Substitutions in a minibinder against a nattectin-like lectin

The target is the galactose-specific lectin nattectin-like protein from Poeciliinae.

Target sequence: MAAGLVFTLLLGLSFGLWDGADACQLKEITPADCPPGWTWFQRRCFVFVNDQKSWAAAENDCLSKNGNLASFQSSDEYSFIKNLVYQTTGNYTRSWIGAHSTLIDSTWLWSDGSRFVFYHWTRNIASEGKKCMDINVEGQSLLLGNKCTTKLPYICARVP

Starting minibinder sequence: NPPRTLRERIRELKREAEPLMARLEALEARGELTPALEELFPMFIPEDLRSFFADFERKEREGAFDENDELWEARFKAYAGMAAEFKEALRQ

Structure prediction before any mutation:
């Protein structure tokens, strides 16, 4: 037993080291990897939740779904999120996304920890007491700071 | 010189933004947007900016525009910032 176990471990380690790439390199994310009811876009899954919550409560709900309030890194992702809301409600409904400035005044951060890259024009929308970001203000493609206790529907995003 | 009112600033933004919108639409129609402009274009949508100005002009006609409305000022600042980003991107 002991000698056979040691020999097997050494051979297994050697073969495992040479074959370890099979388990790590071949996994691919596909649209089928999104949970039921979530929509695939650019390697992430999104869902619109048509329930009205404060920003913090909405973030906690997204966390319970293994996601965060949605972030975006490009105008294509922004357009997708906006249209997801429209497809669900028939309108460009004012909704929470994952940007907030609650940790550092006038600094926007994504709750999912991804880099916030829109600092140039978003410095003009910072205001006192409005430290959470929503979309579709007045039914337009407009991002603004809002009072974080306001109850709005929201978008969650996750990696599959 | 008295400080410009919010309505004066919105009117000035409209005058500045109209040629920008026209240039962007012409470039988009010819497939000539640079990558920098393509990244900005869906966030500065001429239709939304025109709707913003139409809302403003309707409120003025109705006598209902409120100089001290925080939402009007916030919307103005956002659109002014976007227009400034497009002016800079067009310089390149």

Nothing here is measured experimentally; the structures and the effects on binding are all computational predictions.

The first candidate is E28R/E85D. In the starting design, which serves as the parent, E28 lies in helix 1 with no steady hold on the target, and E85 in helix 4 rests against target H120. Predicted affinity is essentially unchanged, so the parent stays. R28 finds no steady partner either, while D85 trades the H120 contact for a salt bridge to target R123 and a hydrogen bond to target N124. Elsewhere, binder L71 picks up target V137 and binder D48 stops packing against target Q140. The gains and losses may simply cancel.

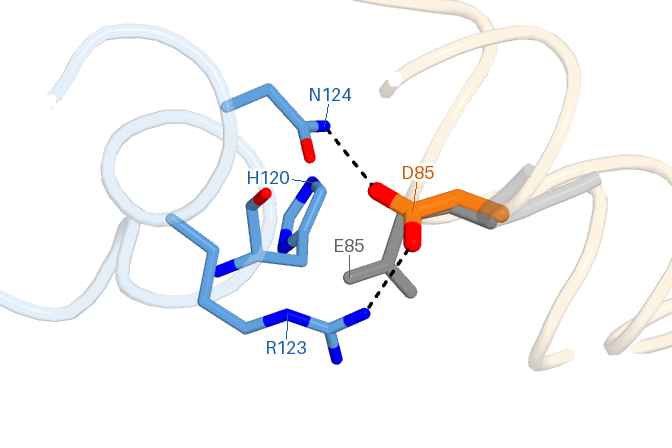
E85D near target H120, R123 and N124, with the old binder laid onto the new pose, the old side chain in gray, the new one in orange and target residues in blue. Only one of the repeated predictions is pictured each time, with dashes for its possible hydrogen bonds; the description keeps to bonds found in a majority of the models.

Next comes D48L/R75K. Binder D48, in helix 3, lies against the target loop residues Q140 and S141 and hydrogen bonds to both. Binder R75, in helix 4, also bonds to Q140 and leans on target E138 and L142. The pair is disfavored by the calculation. It yields no reliable bound arrangement, so there are no new contacts to read. Leucine cannot make the side-chain hydrogen bonds of aspartate, which is a plausible cost, but the two substitutions cannot be separated here.

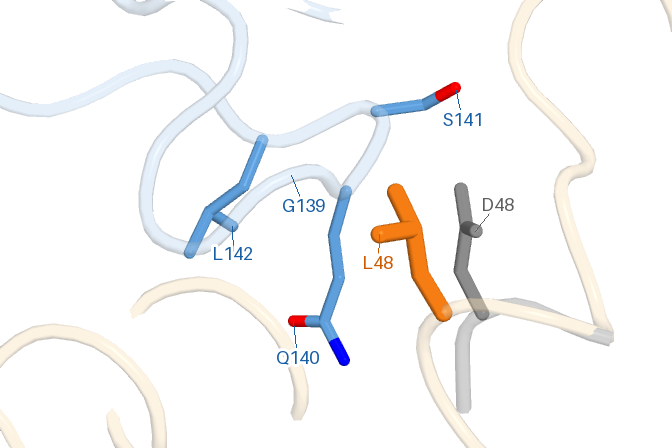
D48L beside target Q140, S141 and L142, with the variant laid onto the parent's pose.

Y79E/E85Q changes two residues of helix 4. Binder Y79 hydrogen bonds to target Q140 and covers target L142, and binder E85 meets target H120. This candidate comes out behind in the prediction, and its placement on the target is uncertain. A carboxylate is probably a poor replacement for an aromatic ring beside a leucine, though the loss of charge at binder position 85 could also contribute.

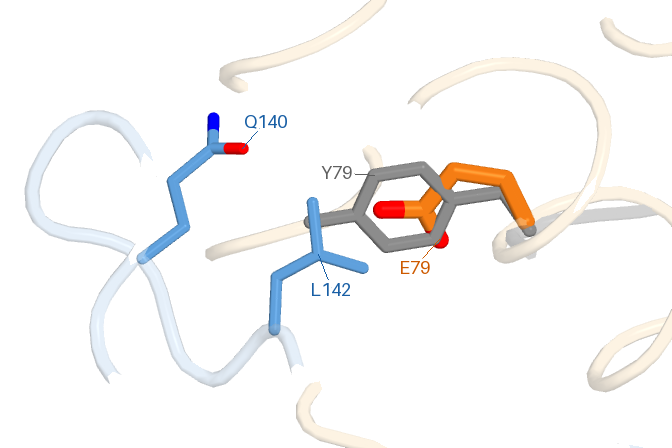
Y79E with target Q140 and L142, the variant superimposed on the parent's pose.

In R75N/E85L, the binder arginine that spans target E138, Q140 and L142 becomes a short amide, and the glutamate next to target H120 becomes hydrophobic. Predicted affinity decreases, and no dependable complex emerges. Asparagine lacks both the reach of arginine and a charge to complement E138, while leucine offers the histidine no polar group. Either could account for the result.

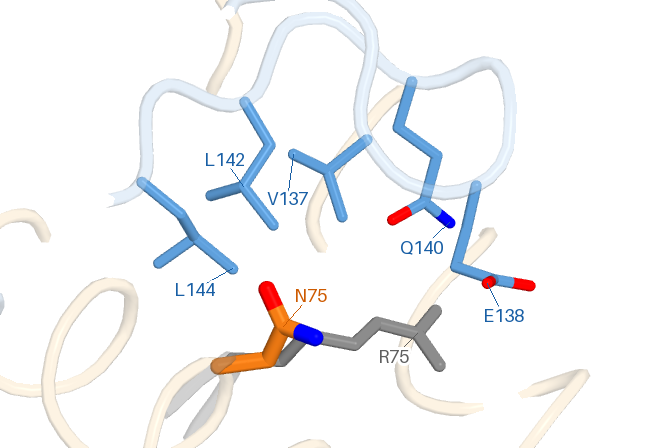
R75N among target E138, Q140, L142 and L144, with the variant placed on the parent's pose.

L71R/G81L/E85Y runs along helix 4, where L71 sits against target E138, G81 only grazes target N124, and E85 contacts target H120. The combination is predicted to be harmful, with no well-defined docking. All three side chains grow, so crowding along this face of the helix is a reasonable guess.

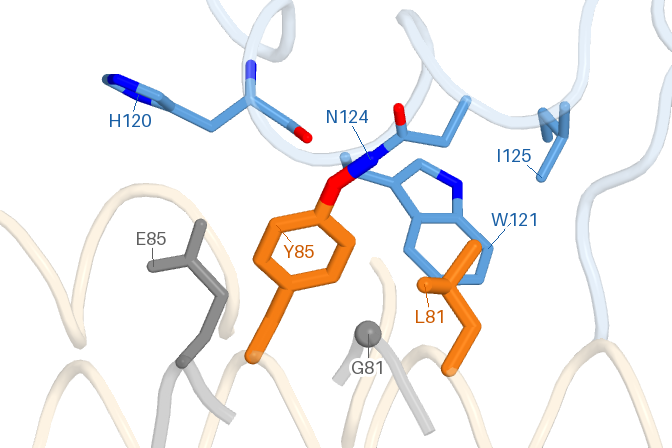
E85Y and G81L near target H120, W121, N124 and I125.

S51A/Y79F removes two hydroxyls near target Q140. Binder S51, in helix 3, just brushes that residue, whereas binder Y79 hydrogen bonds to it and lays its ring on target L142. The change is predicted to be harmless but brings no gain, and it is not carried forward. A51 remains at the margin, and F79 keeps the L142 contact without the hydrogen bond. Taken with Y79E/E85Q, this suggests that the ring matters more than its hydroxyl.

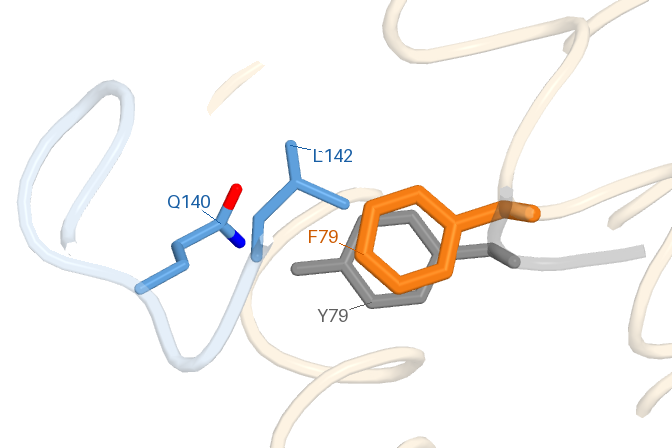
Y79F next to target Q140 and L142.

S51R/E85R puts arginines at the binder's light contact with target Q140 and at its contact with target H120. The calculation disfavors this candidate and cannot place it with confidence. Reversing the charge at position 85 may be unwelcome near target R123, which paired with aspartate in the first candidate, but the added bulk at position 51 is also a suspect.

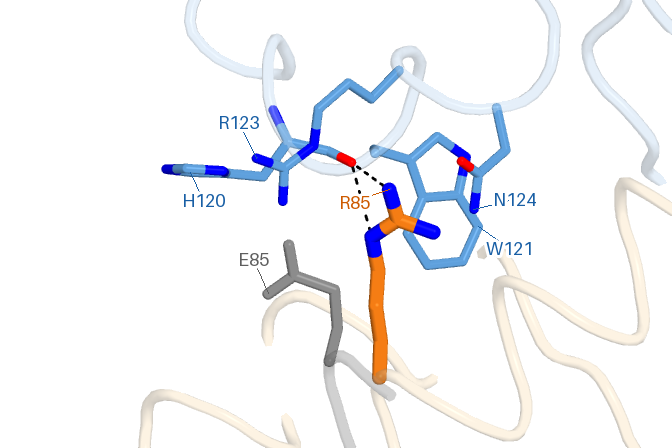
E85R with target H120, W121, R123 and N124.

M43Y/F52T/G81Q involves helix 2, where M43 nestles among target F72, Y78, W121 and L143. Binder F52 in helix 3 and G81 in helix 4 make only glancing contact, with target Q140 and N124 respectively. The candidate falls behind the parent in the prediction, and its binding mode is unresolved. Tyrosine may bring a hydroxyl into a hydrophobic patch with no partner for it. Alternatively, losing F52 may unsettle the binder's own packing, or Q81 may crowd the interface.

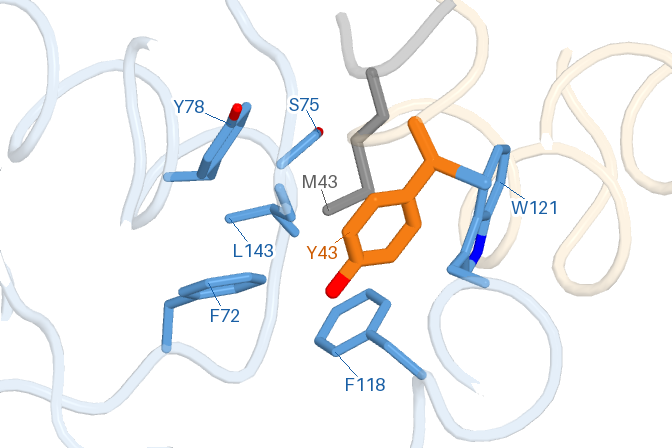
M43Y among target F72, Y78, F118, W121 and L143.

D48Y/F52A stays within helix 3, replacing the aspartate bonded to target Q140 and S141 and the phenylalanine that skims Q140. Predicted affinity decreases, and the modelled complex is too uncertain to interpret. As with leucine, a tyrosine at position 48 probably cannot reproduce the close polar contacts of aspartate in this parent. Truncating F52 is a separate possible cost.

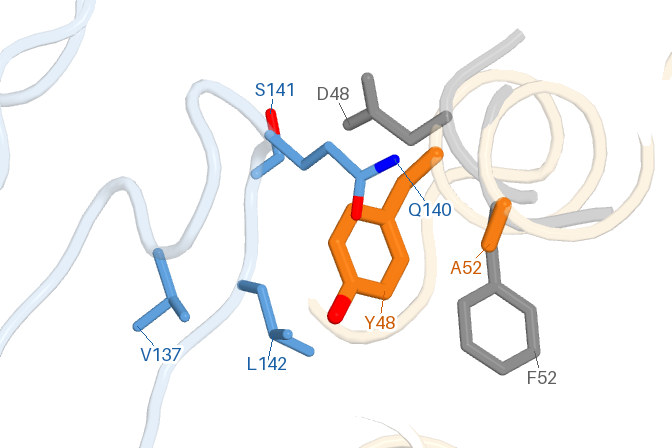
D48Y and F52A near target Q140, S141 and L142, with the variant overlaid on the parent's pose.

In E39K/L71D/G81S, the residues replaced are E39 of helix 2, whose backbone hydrogen bonds to target S75, L71, which lies on target E138, and G81, at the fringe of target N124. The set is predicted to be harmful and gives no trustworthy pose. Repulsion between the new D71 and target E138 is one possibility, although L71R also appeared in a disfavored candidate, so losing the leucine or the glycine may matter more than charge.

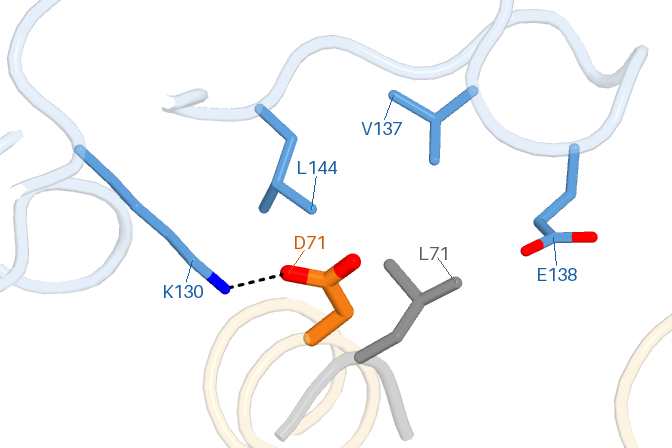
L71D with target K130, V137, E138 and L144.

P42G/M43F/E70D alters helices 2 and 4. Binder P42 rests on target S75, M43 occupies the patch formed by target F72, Y78, W121 and L143, and E70 makes a salt bridge to target K130. This candidate comes out ahead in the prediction and becomes the parent.

Binder F43 now contacts target F72, S74, S75, Y78, F118 and W121. G42 only brushes target S75 and Y78, and D70 holds target K130 through a backbone hydrogen bond in place of the salt bridge. Nearby, binder E39 gains a hydrogen bond to target S75 and binder F44 settles onto target W121, while binder D48 loses much of its contact with the target's Q140 and S141. Phenylalanine plausibly suits this aromatic patch, adding surface without the hydroxyl of tyrosine, and removing the proline may let the backbone adjust. No candidate isolates these effects, so the credit belongs to the set.

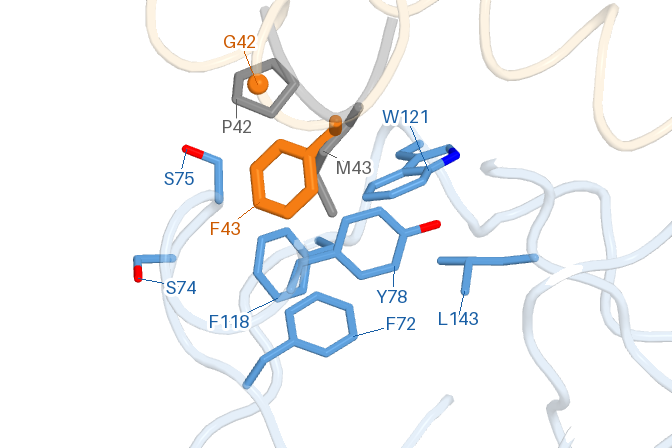
M43F and P42G with target F72, S74, S75, Y78, F118 and W121.

F44V/D70N/E85Q is made on this new parent, in which the loop residue F44 lies against target W121, D70 bonds through its backbone to target K130, and E85 touches target H120 and W121. It is disfavored by the calculation. V44 has no steady contact, and N70 scarcely reaches K130. Q85 keeps both neighbors and adds a hydrogen bond to the backbone of W121. That bond apparently does not make up for the lost aromatic packing, the looser hold on K130 or the removal of negative charge.

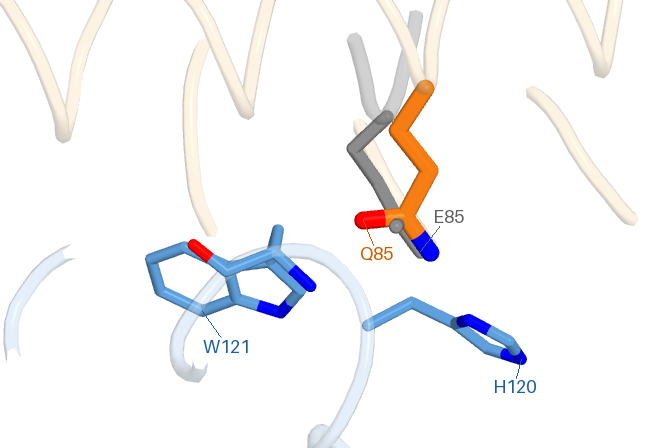
E85Q beside target H120 and W121.

R75K/E85D shortens two side chains of helix 4 while preserving their charges. In the parent, R75 leans on target E138, and E85 on target H120 and W121. Predicted affinity increases, and both substitutions are carried forward. K75 forms a salt bridge with E138 and lies against both it and target L142. D85 contacts target Y119 and H120 and hydrogen bonds to the backbone of H120 and W121. Binder E39 also engages target S75 more fully, and the backbone of binder F43 bonds to target S141.

Lysine seems to place its charge well for E138, and a short carboxylate is a good acceptor for backbone amides. Both substitutions appeared earlier without benefit, R75K with D48L and E85D with E28R, so their value probably depends on each other or on the surrounding sequence.

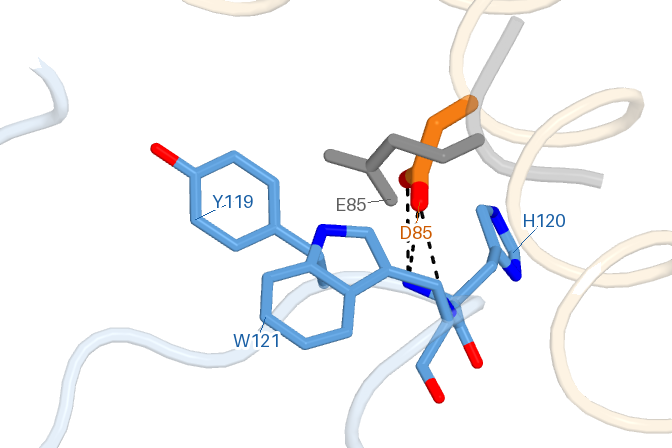
E85D with target Y119, H120 and W121.

E38R/K77E reverses two charges. Binder E38, in helix 2, has no steady target contact, and K77, in helix 4, only skims target N124. The pair is favored by the calculation and becomes the parent. R38 still has no regular partner, E77 now lies against target I125, and binder Y79 loses its hydrogen bond to target Q140. These contacts do not readily explain the gain; longer-range electrostatics or effects within the binder may be involved.

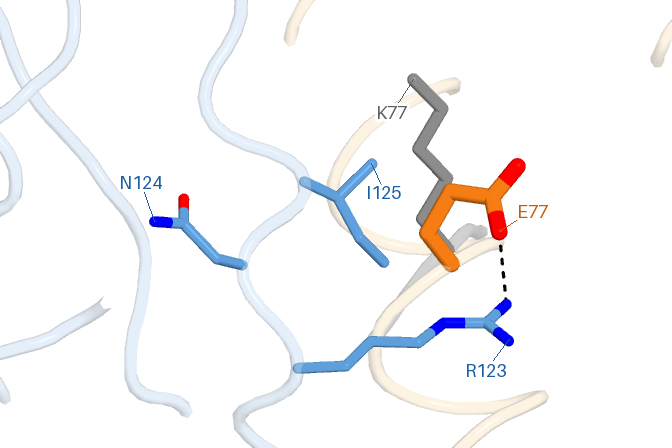
K77E near target R123, N124 and I125.

E39H/A78I/D85T follows. Binder E39 packs against target S75 and hydrogen bonds to it through both side chain and backbone. Binder A78, in helix 4, lightly touches target W121, L142 and L144, and D85 holds the target backbone at H120 and W121. Predicted affinity decreases sharply, and no convincing complex is found. Two well-connected carboxylates disappear together, and isoleucine may be too large for the space around A78, but their shares of the loss are unknown.

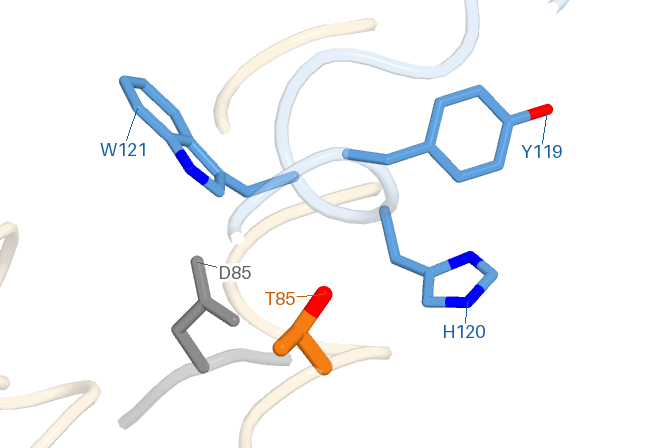
D85T alongside target Y119, H120 and W121.

L40A/K75M/E77D replaces the helix 2 leucine that contacts target Y119, the lysine paired with target E138, and the glutamate resting on target I125. The candidate comes out far behind in the prediction, without a reliable pose. Methionine cannot form the salt bridge, and alanine and aspartate may be too short to reach their partners, so several contacts probably weaken at once.

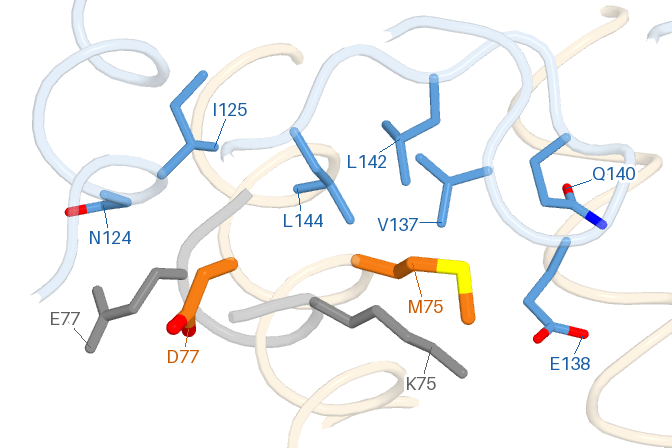
K75M and E77D with target N124, I125, E138 and L142.

The best design overall carries E38R/P42G/M43F/E70D/R75K/K77E/E85D. It comes out far ahead of the starting design in the prediction, and its interface is modelled with confidence.

Final sequence: NPPRTLRERIRELKREAEPLMARLEALEARGELTPALRELFGFFIPEDLRSFFADFERKEREGAFDENDDLWEAKFEAYAGMAADFKEALRQ

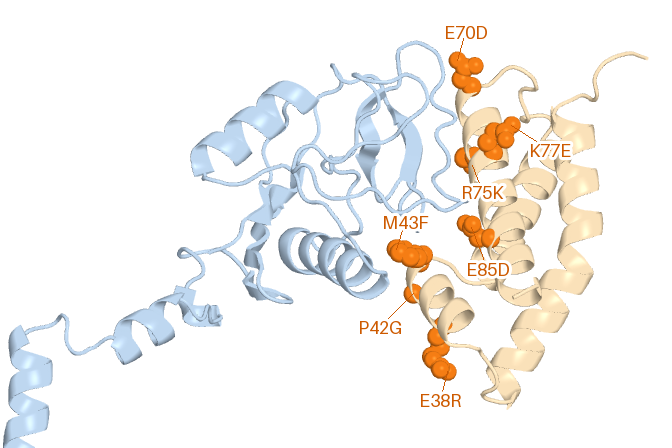
The whole final complex, with the target in pale blue, the binder in pale orange and the side chains that differ from the start as orange spheres.

The predictions favor a binder that covers the target's aromatic surface around F72, Y78, Y119 and W121 with hydrophobic side chains. Phenylalanine at binder position 43 is central, supported by L40 on target Y119 and by F44 and M82 on target W121. Beside it, binder E39 hydrogen bonds to target S75, and the backbone of binder G42 bonds to target S79.

Along helix 4, the calculation favors a lysine at 75 to pair with target E138 and an aspartate at 85 to engage the target backbone at H120 and W121, with binder A84 and E88 also meeting H120. Binder A74 lies on target L144, and E77 on target I125. An aromatic ring at binder position 79 covers target L142, and its hydroxyl appears dispensable.

What to avoid is less certain, because every candidate combines substitutions. The predictions disfavor those that remove the acid at binder position 39 or 85, the positive charge at 75, or the ring at 44, 52 or 79. They also disfavor those that put tyrosine at 43, a bulky residue at 48, a charge at 71, or anything tried in place of glycine at 81.